# Reviewing a nanobody against a Methanolacinia plasmid stabilization protein

The target is a plasmid stabilization system protein from Methanolacinia, or possibly one domain of it. The site is mostly helical, spanning Lys14 to Glu40, with Tyr9 contributed by a strand and Ile4 by a loop.

Target sequence: MNNIFSLVYGTDFKLKLKKICRNDKRFCNQIENKIVLIQENPKSGKAMKSVLKGTRRIHAGHYAIFYGIDYETRKIILMNIGHYDRLYTKK

Starting nanobody: QVKLEESGGGLVQAGGSLRLSCAASGSTSGIGRMGWFRQAPGKEREFVADIRFIGDITYYADSVKGRFTIYRDNYKNTVYLQMNSLKPEDTAVYYCNAVLARSTVQYWGQGTQVTVSS

Backbone model:
Amino acid sequence: MNNIFSLVYGTDFKLKLKKICRNDKRFCNQIENKIVLIQENPKSGKAMKSVLKGTRRIHAGHYAIFYGIDYETRKIILMNIGHYDRLYTKK
Amino acid sequence: QVKLEESGGGLVQAGGSLRLSCAASGSTSGIGRMGWFRQAPGKEREFVADIRFIGDITYYADSVKGRFTIYRDNYKNTVYLQMNSLKPEDTAVYYCNAVLARSTVQYWGQGTQVTVSS
């Protein structure tokens, strides 16, 4: 049996992923690569601070993937994807 | 390493249906996508359909769109190809393919024959 973390997709993540993967196969490959990397090594992304505490960010080309880790159930929670400045507002 | 086992091929009349299965075993955790290619006698192997495991995103060759459906079972690392409205030109050996997401190493099954009689 494999020991990697399984995936849970956030509400809009899957739609954004489908749009990217239909429009730009090279970025789709980069996103796929990074998702598998975080399944194998969940702490590969940068830990976020302040209002995003408890989430992590990893780059795939010019996209950022925001995710959380559930160690107890061994799941990666895929929360959001897109350009960093457009995904959230600093306050 | 990954081992792929195909099943479900056979002989069917034009207009009929078949479902192919491909079960992956071994070191399957790194697979990024799985799919199907086919090769008719005297022709090059051609892409049929695949599914990316992230988001279950599907792709189809134009020649099979609307007639074939690819899907997978997360529990068994098994990918299926439902083939409807089969035509004699769909006759080929169908090969399962898996591609690792990080290394892009590919694995191939040994193939299963699909024969569509007119």

Numbering runs sequentially along each chain and follows no antibody scheme. All structures and effects described here are computed, and none is measured. Each design modifies the best one so far, the incumbent, and is compared with it. Mutations are always in the binder.

## 1. Ser29 to Phe

With Ser29 to Phe in CDR1, the binder is predicted to hold the target more firmly. Serine lies against target Asn2 and Ile4. Phenylalanine gives up Asn2, keeps Ile4 and reaches Val36, Gln39 and Glu40, probably burying more nonpolar surface. This design becomes the incumbent.

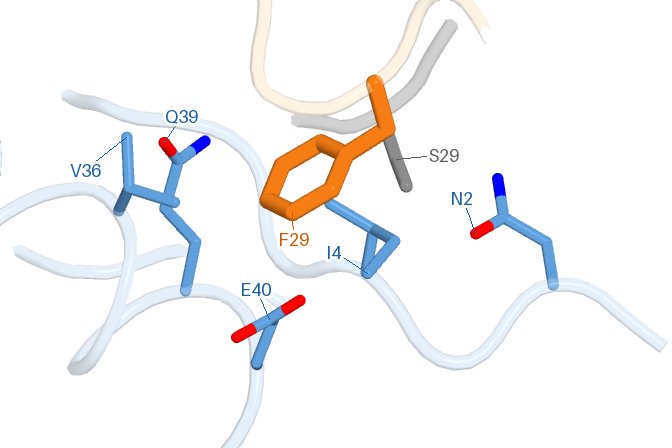
Ser29 to Phe near target Ile4, Val36, Gln39 and Glu40, with the old side chain gray, the new one orange and target residues blue. These views use one predicted model apiece and draw its polar contacts as dashes; some don't hold up in repeat predictions, and the text doesn't count them.

## 2. Tyr59 to Gln

The Tyr59 to Gln variant is a weaker predicted binder than the incumbent. This CDR2 tyrosine hydrogen bonds to the backbone of target Cys21, whereas glutamine only grazes target Lys25. The shorter, more flexible side chain seems unable to place a donor in the same spot. Tyr59 stays.

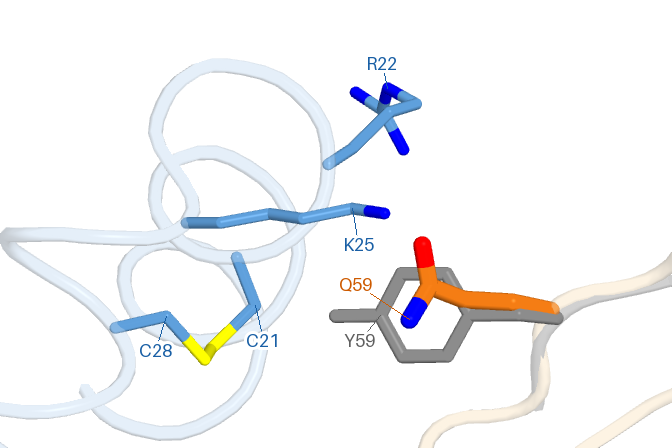
Tyr59 to Gln near target Cys21 and Lys25.

## 3. Ile57 to Trp

Modelling Ile57 to Trp suggests far poorer binding. Isoleucine, in CDR2, rests against target Leu17 and Cys21. With tryptophan, no reliable complex emerges. The indole may be too large for this spot, though there is no dependable structure to confirm a clash.

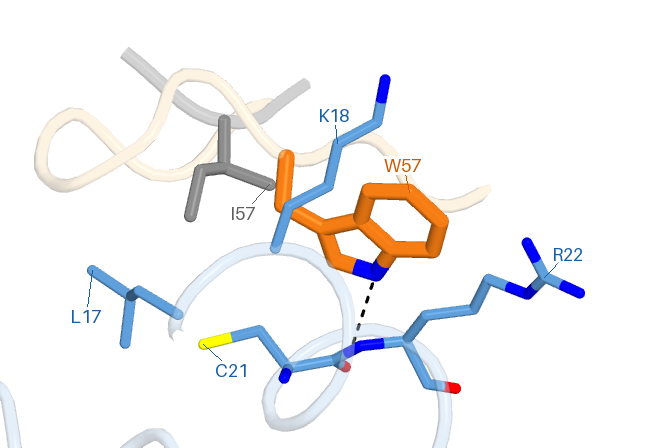
Ile57 to Trp near target Leu17, Lys18 and Cys21.

## 4. Gly55 to Leu

Introduced into CDR2, Gly55 to Leu is a predicted improvement for binding. Glycine offers a backbone hydrogen bond to target Tyr9. Leucine trades this for packing against Tyr9, Lys14, Leu17 and Lys18, plausibly covering a greasy patch formed partly by the lysines' carbon chains.

Elsewhere, binder Ala101 and Arg102 gain hydrogen bonds to target Asn33, and Arg102 meets Val36 but loses its salt bridge to Glu40. Binder Ile57 leaves target Leu17. The incumbent now carries Phe29 and Leu55.

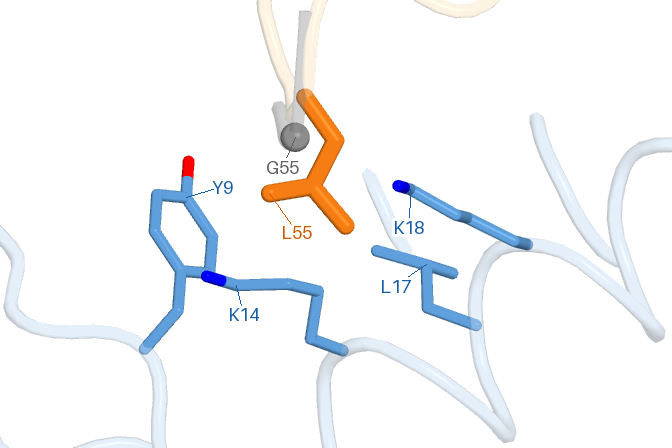
Gly55 to Leu near target Tyr9, Lys14, Leu17 and Lys18.

## 5. Phe29 to Gly and Ile54 to Arg

Together, Phe29 to Gly and Ile54 to Arg appear highly detrimental to predicted binding, and the binder's placement becomes uncertain. Glycine removes the CDR1 ring, while arginine brings charge to where Ile54, in CDR2, meets target Tyr9, Leu17 and Ile35. Either could be costly, and this design cannot separate them.

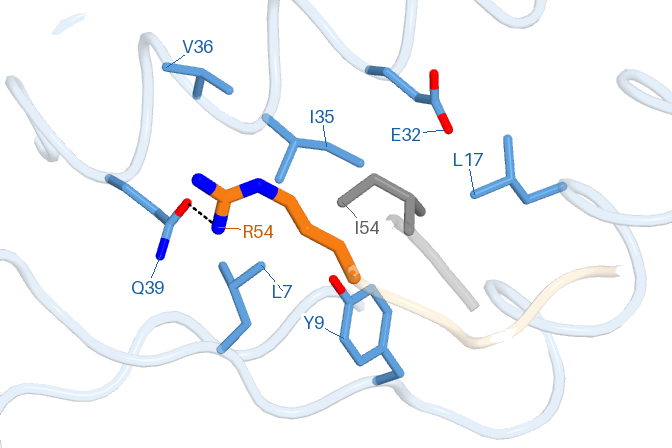
Ile54 to Arg near target Tyr9, Leu17 and Ile35.

## 6. Phe29 to Trp

With Phe29 to Trp, the binder is expected to hold the target about as firmly. Tryptophan covers the same target residues, Ile4, Val36, Gln39 and Glu40, and adds a hydrogen bond to Glu40. That bond may merely replace one to water. Either ring seems to fit, and the incumbent keeps Phe29.

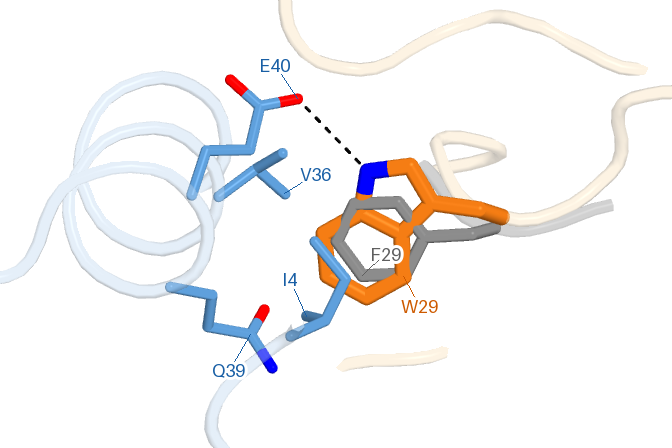
Phe29 to Trp near target Ile4, Val36, Gln39 and Glu40.

## 7. Arg102 to Leu

The Arg102 to Leu variant is a weaker binder than the incumbent in the model. Leucine preserves this CDR3 position's backbone hydrogen bond to target Asn33 and its packing against Asn33, Val36 and Leu37. Arginine's additional hydrogen bond to Asn33 disappears, and binder Phe29 loses target Gln39. The polar tip apparently contributes, so Arg102 stays.

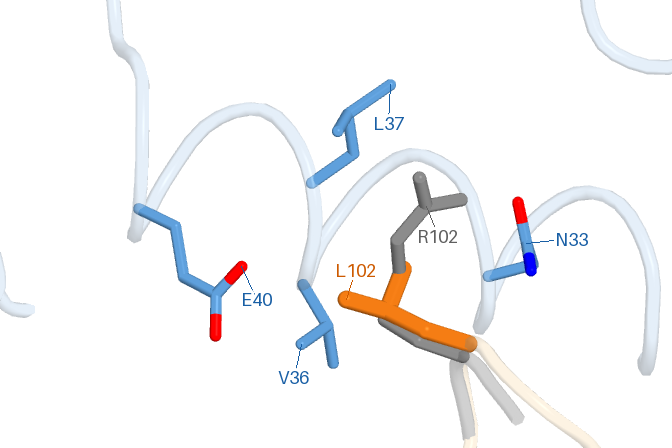
Arg102 to Leu near target Asn33, Val36 and Leu37.

## 8. Phe29 to Gly and Leu55 to Met

Modelling Phe29 to Gly with Leu55 to Met suggests much poorer binding, with no trustworthy arrangement of the chains. Glycine cannot cover target Ile4 and Val36, and methionine replaces the branched side chain beside target Tyr9 and Leu17. Losing the ring is a plausible cause, but methionine's own effect remains unknown.

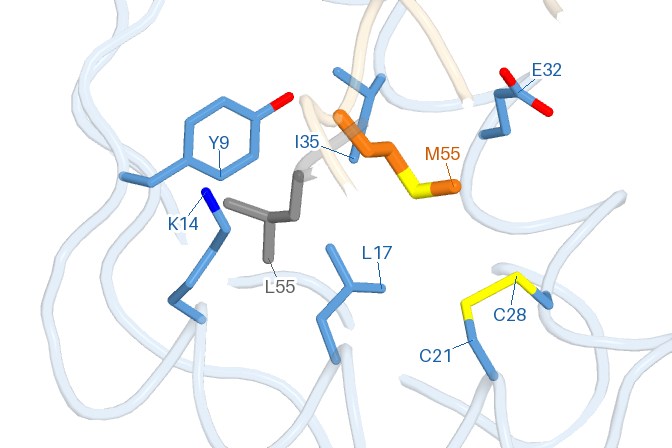
Leu55 to Met near target Tyr9, Lys14 and Leu17.

## 9. Phe29 to Leu and Tyr59 to Lys

Introduced together, Phe29 to Leu and Tyr59 to Lys are a large predicted setback. Leucine meets only target Asn2, leaving the ring's patch. Lysine loses tyrosine's bond to target Cys21 and its packing against Lys25, instead bringing a like charge near Lys25. Binder Ile54 also loses target Leu17, and binder Arg102 its backbone bond to Asn33. Both mutations may contribute.

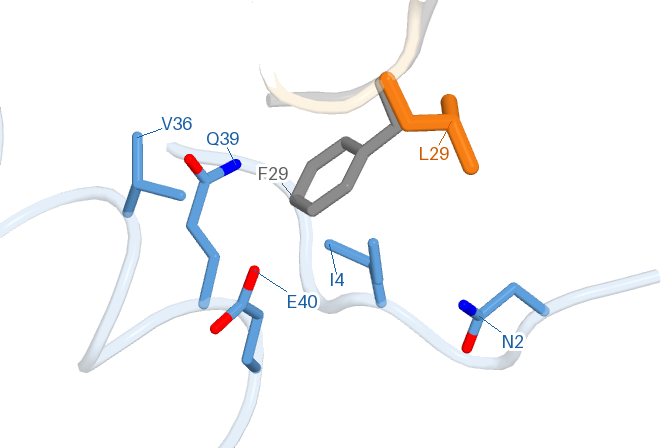
Phe29 to Leu near target Asn2, Ile4 and Val36.

## 10. Arg102 to Phe

Arg102 to Phe appears severely detrimental to computed binding, yielding no dependable complex. Arginine lies along target Val36 and Leu37 while bonding to Asn33. A rigid ring lacks the polar tip and, since leucine costs less, probably also has an unsuitable shape.

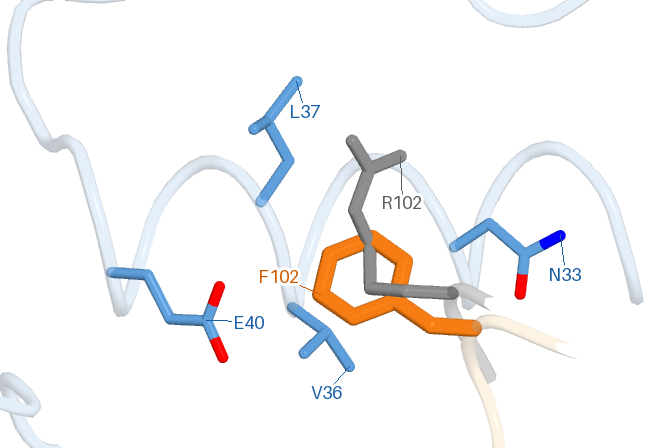
Arg102 to Phe near target Asn33, Val36 and Leu37.

## 11. Arg52 to Ser

With Arg52 to Ser, the binder is predicted to hold the target far less firmly, and its position is unresolved. Despite sitting near the like charge of target Lys25, this CDR2 arginine forms a salt bridge with Glu32, hydrogen bonds to Asn29 and packs against Cys28 and Glu32. Serine presumably lacks the reach and charge to replace it.

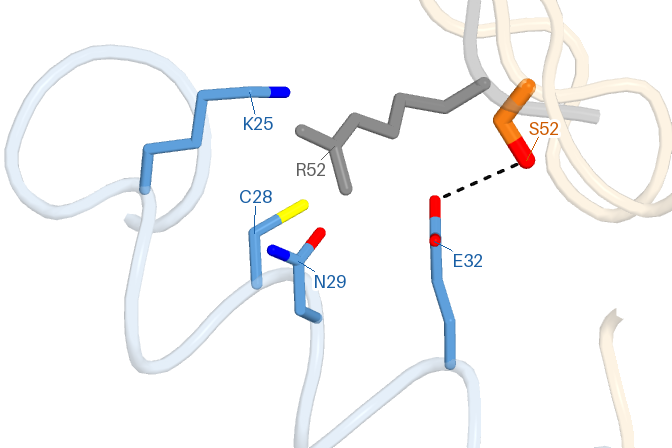
Arg52 to Ser near target Lys25, Cys28, Asn29 and Glu32.

## 12. Arg102 to His

The Arg102 to His variant is a much weaker predicted binder than the incumbent. Histidine only brushes target Asn33, Val36 and Glu40, losing arginine's hydrogen bonds and close packing. Binder Thr58 gains a backbone bond to target Arg22, while binder Phe29 loses Gln39. Even a polar ring seems a poor substitute for a long, flexible chain.

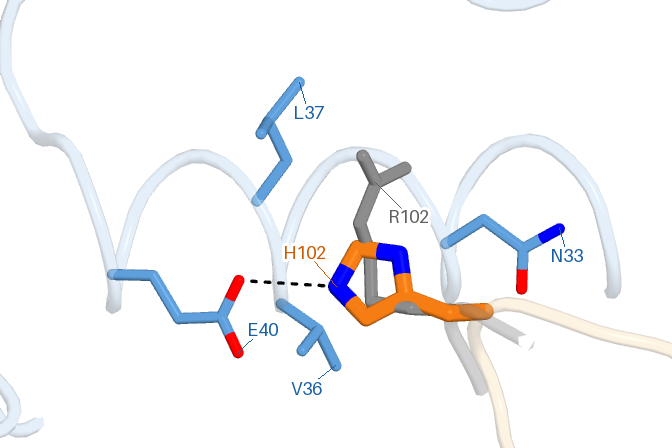
Arg102 to His near target Asn33, Val36 and Glu40.

## 13. Ile57 to Pro

Modelling Ile57 to Pro suggests poorer binding. In the incumbent, isoleucine packs against target Lys18 and Cys21, but proline scarcely reaches Cys21. Binder Ile54 also loses target Leu17, and Leu55 loses Lys18, so proline's constrained backbone may distort CDR2. Ile57 stays.

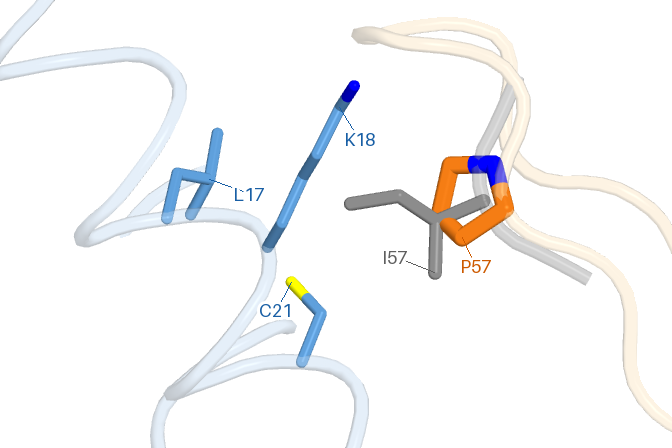
Ile57 to Pro near target Leu17, Lys18 and Cys21.

## 14. Leu55 to Asp

Introduced into this binder, Leu55 to Asp is a major predicted setback, leaving no credible binding mode. Target Lys14 and Lys18 might seem to invite an acid. However, leucine also covers Tyr9 and Leu17, and stripping water from a carboxylate there probably costs more than the lysines repay.

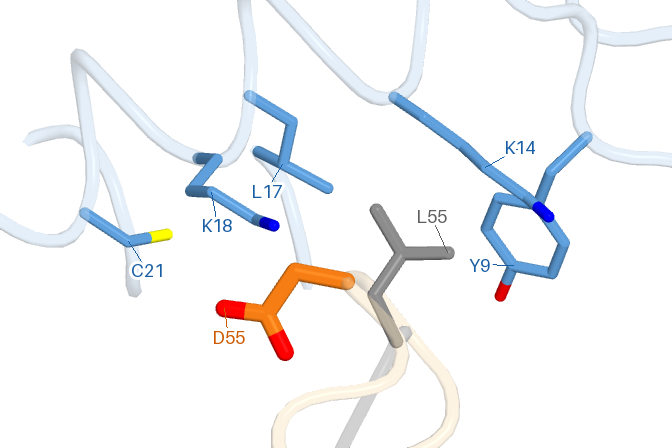
Leu55 to Asp near target Tyr9, Lys14, Leu17 and Lys18.

## 15. Arg52 to Met and Leu55 to Ala

Arg52 to Met with Leu55 to Ala appears strongly detrimental to predicted binding, and no convincing complex forms. Methionine cannot form a salt bridge with target Glu32, and alanine is too short to span the patch around Tyr9 and Leu17. Their separate costs are unknown.

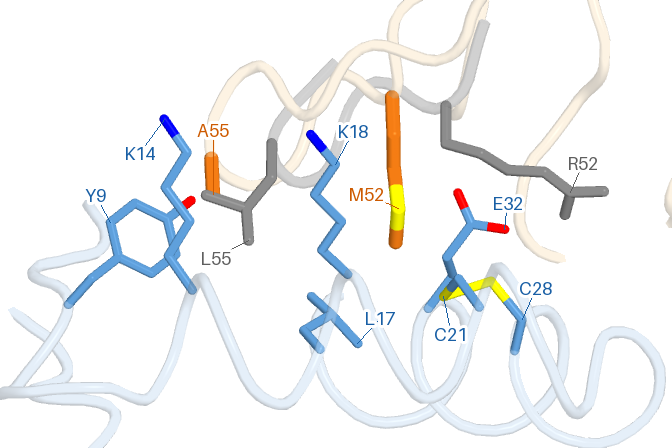
Arg52 to Met and Leu55 to Ala near target Tyr9, Leu17, Cys28 and Glu32.

## 16. Arg33 to His and Asp50 to Ala

With Arg33 to His and Asp50 to Ala, the binder is predicted to hold the target more firmly. In CDR1, arginine only skims target Asn29 and Glu32, whereas histidine hydrogen bonds to Glu32. Position 50, in CDR2, has no steady target contact before or after, though removing its acid might free neighboring Arg52 to engage the target. Neither mutation can be credited alone, and both join Phe29 and Leu55 in the incumbent.

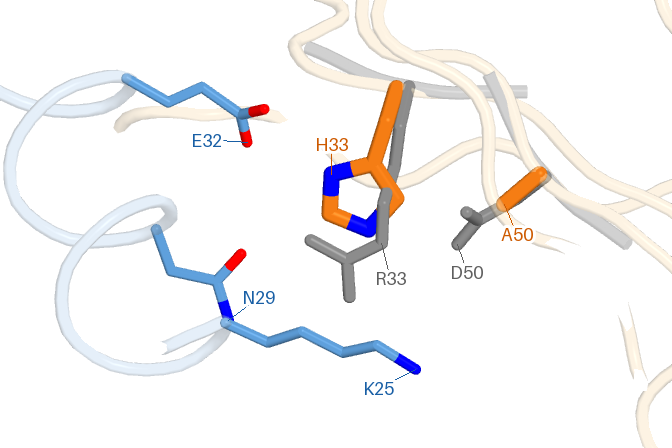
Arg33 to His and Asp50 to Ala near target Lys25, Asn29 and Glu32.

## 17. Arg52 to Gly

The Arg52 to Gly variant is a far weaker predicted binder, with no reliable placement on the target. In the new incumbent, arginine hydrogen bonds to the backbone of target Lys25 while still engaging Cys28, Asn29 and Glu32. Glycine has no side chain to sustain this network.

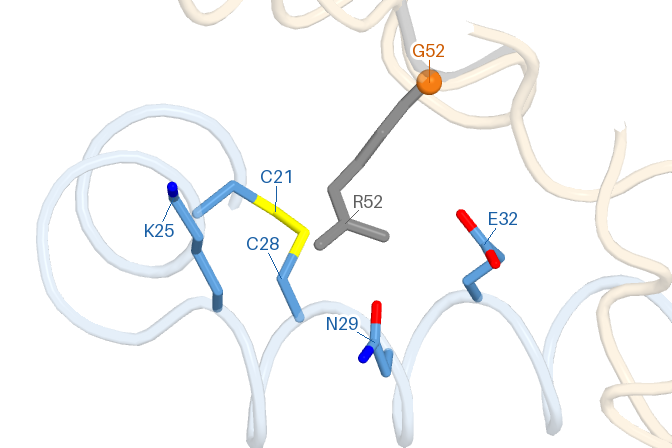
Arg52 to Gly, laid onto the incumbent's pose, near target Lys25, Cys28, Asn29 and Glu32.

## 18. Arg52 to Ser

Modelling Arg52 to Ser, now alongside His33 and Ala50, suggests far poorer binding. Serine hydrogen bonds to target Glu32, but the binder shifts. Its Phe47, Ile54 and Leu55 pick up target Lys25, Val36 and Glu32 respectively, while its Phe29 leaves Ile4, Val36 and Gln39. Arginine thus seems to help position the whole nanobody, and it stays.

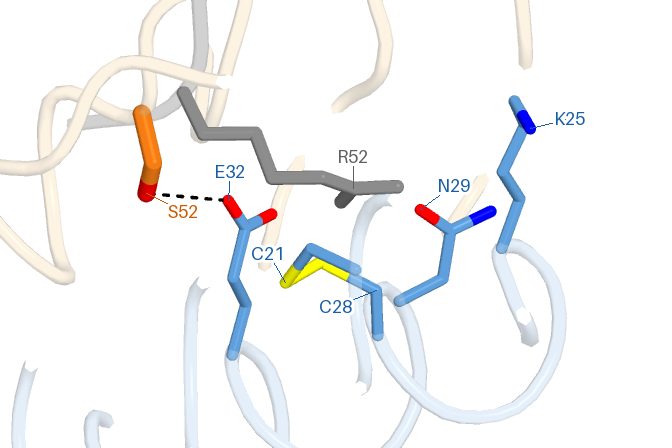
Arg52 to Ser near target Lys25, Cys28, Asn29 and Glu32.

## 19. Leu55 to Gln

Introduced into this binder, Leu55 to Gln is a large setback for predicted binding, with no well-defined complex. Glutamine is close to leucine in size but brings an amide to the patch at target Tyr9 and Leu17. As with aspartate, polarity is the likely problem.

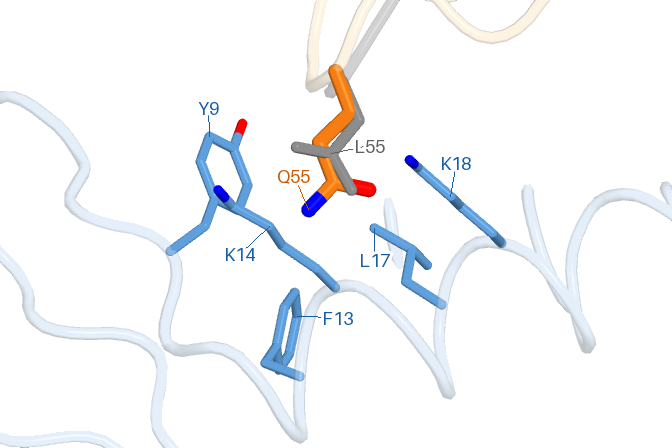
Leu55 to Gln, laid onto the incumbent's pose, near target Tyr9, Lys14, Leu17 and Lys18.

## The final design and what the target wants

The best overall is design 16, carrying Ser29 to Phe, Arg33 to His, Asp50 to Ala and Gly55 to Leu. It is predicted to bind far better than the starting nanobody, with a confidently modelled interface.

Final sequence: QVKLEESGGGLVQAGGSLRLSCAASGSTFGIGHMGWFRQAPGKEREFVAAIRFILDITYYADSVKGRFTIYRDNYKNTVYLQMNSLKPEDTAVYYCNAVLARSTVQYWGQGTQVTVSS

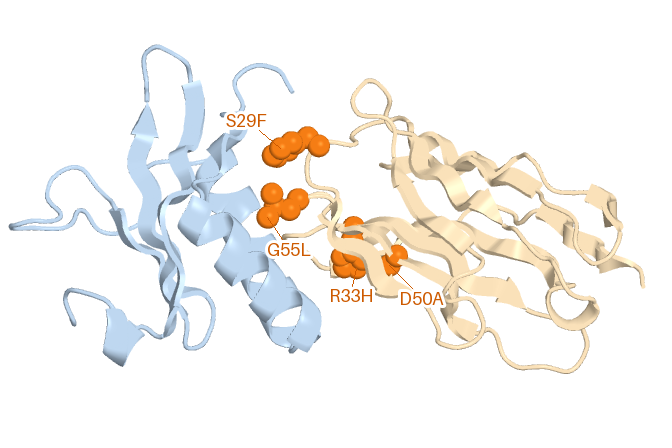
The final complex, with the target pale blue, the binder pale orange and side chains that differ from the start as orange spheres.

The predictions favor nonpolar packing on either side of a polar center. On one side, binder position 29 suits phenylalanine or tryptophan against target Ile4 and Val36. On the other, Leu55 covers the patch around target Tyr9 and Leu17, supported by binder Ile54 and Ile57, while Tyr59 bonds to the backbone of target Cys21.

In the center, the predictions favor binder Arg52, whose length and charge suit target Asn29 and Glu32, and His33, supported only in combination with Ala50. In CDR3, Arg102 supplies both a carbon chain for target Val36 and Leu37 and hydrogen bonding to Asn33.

They argue against small residues at binder position 52, aspartate or glutamine at 55, tryptophan or proline at 57, glutamine at 59, and leucine or especially rings at 102. Glycine or leucine at 29 and arginine at 54 also look risky, though each appears only alongside another mutation.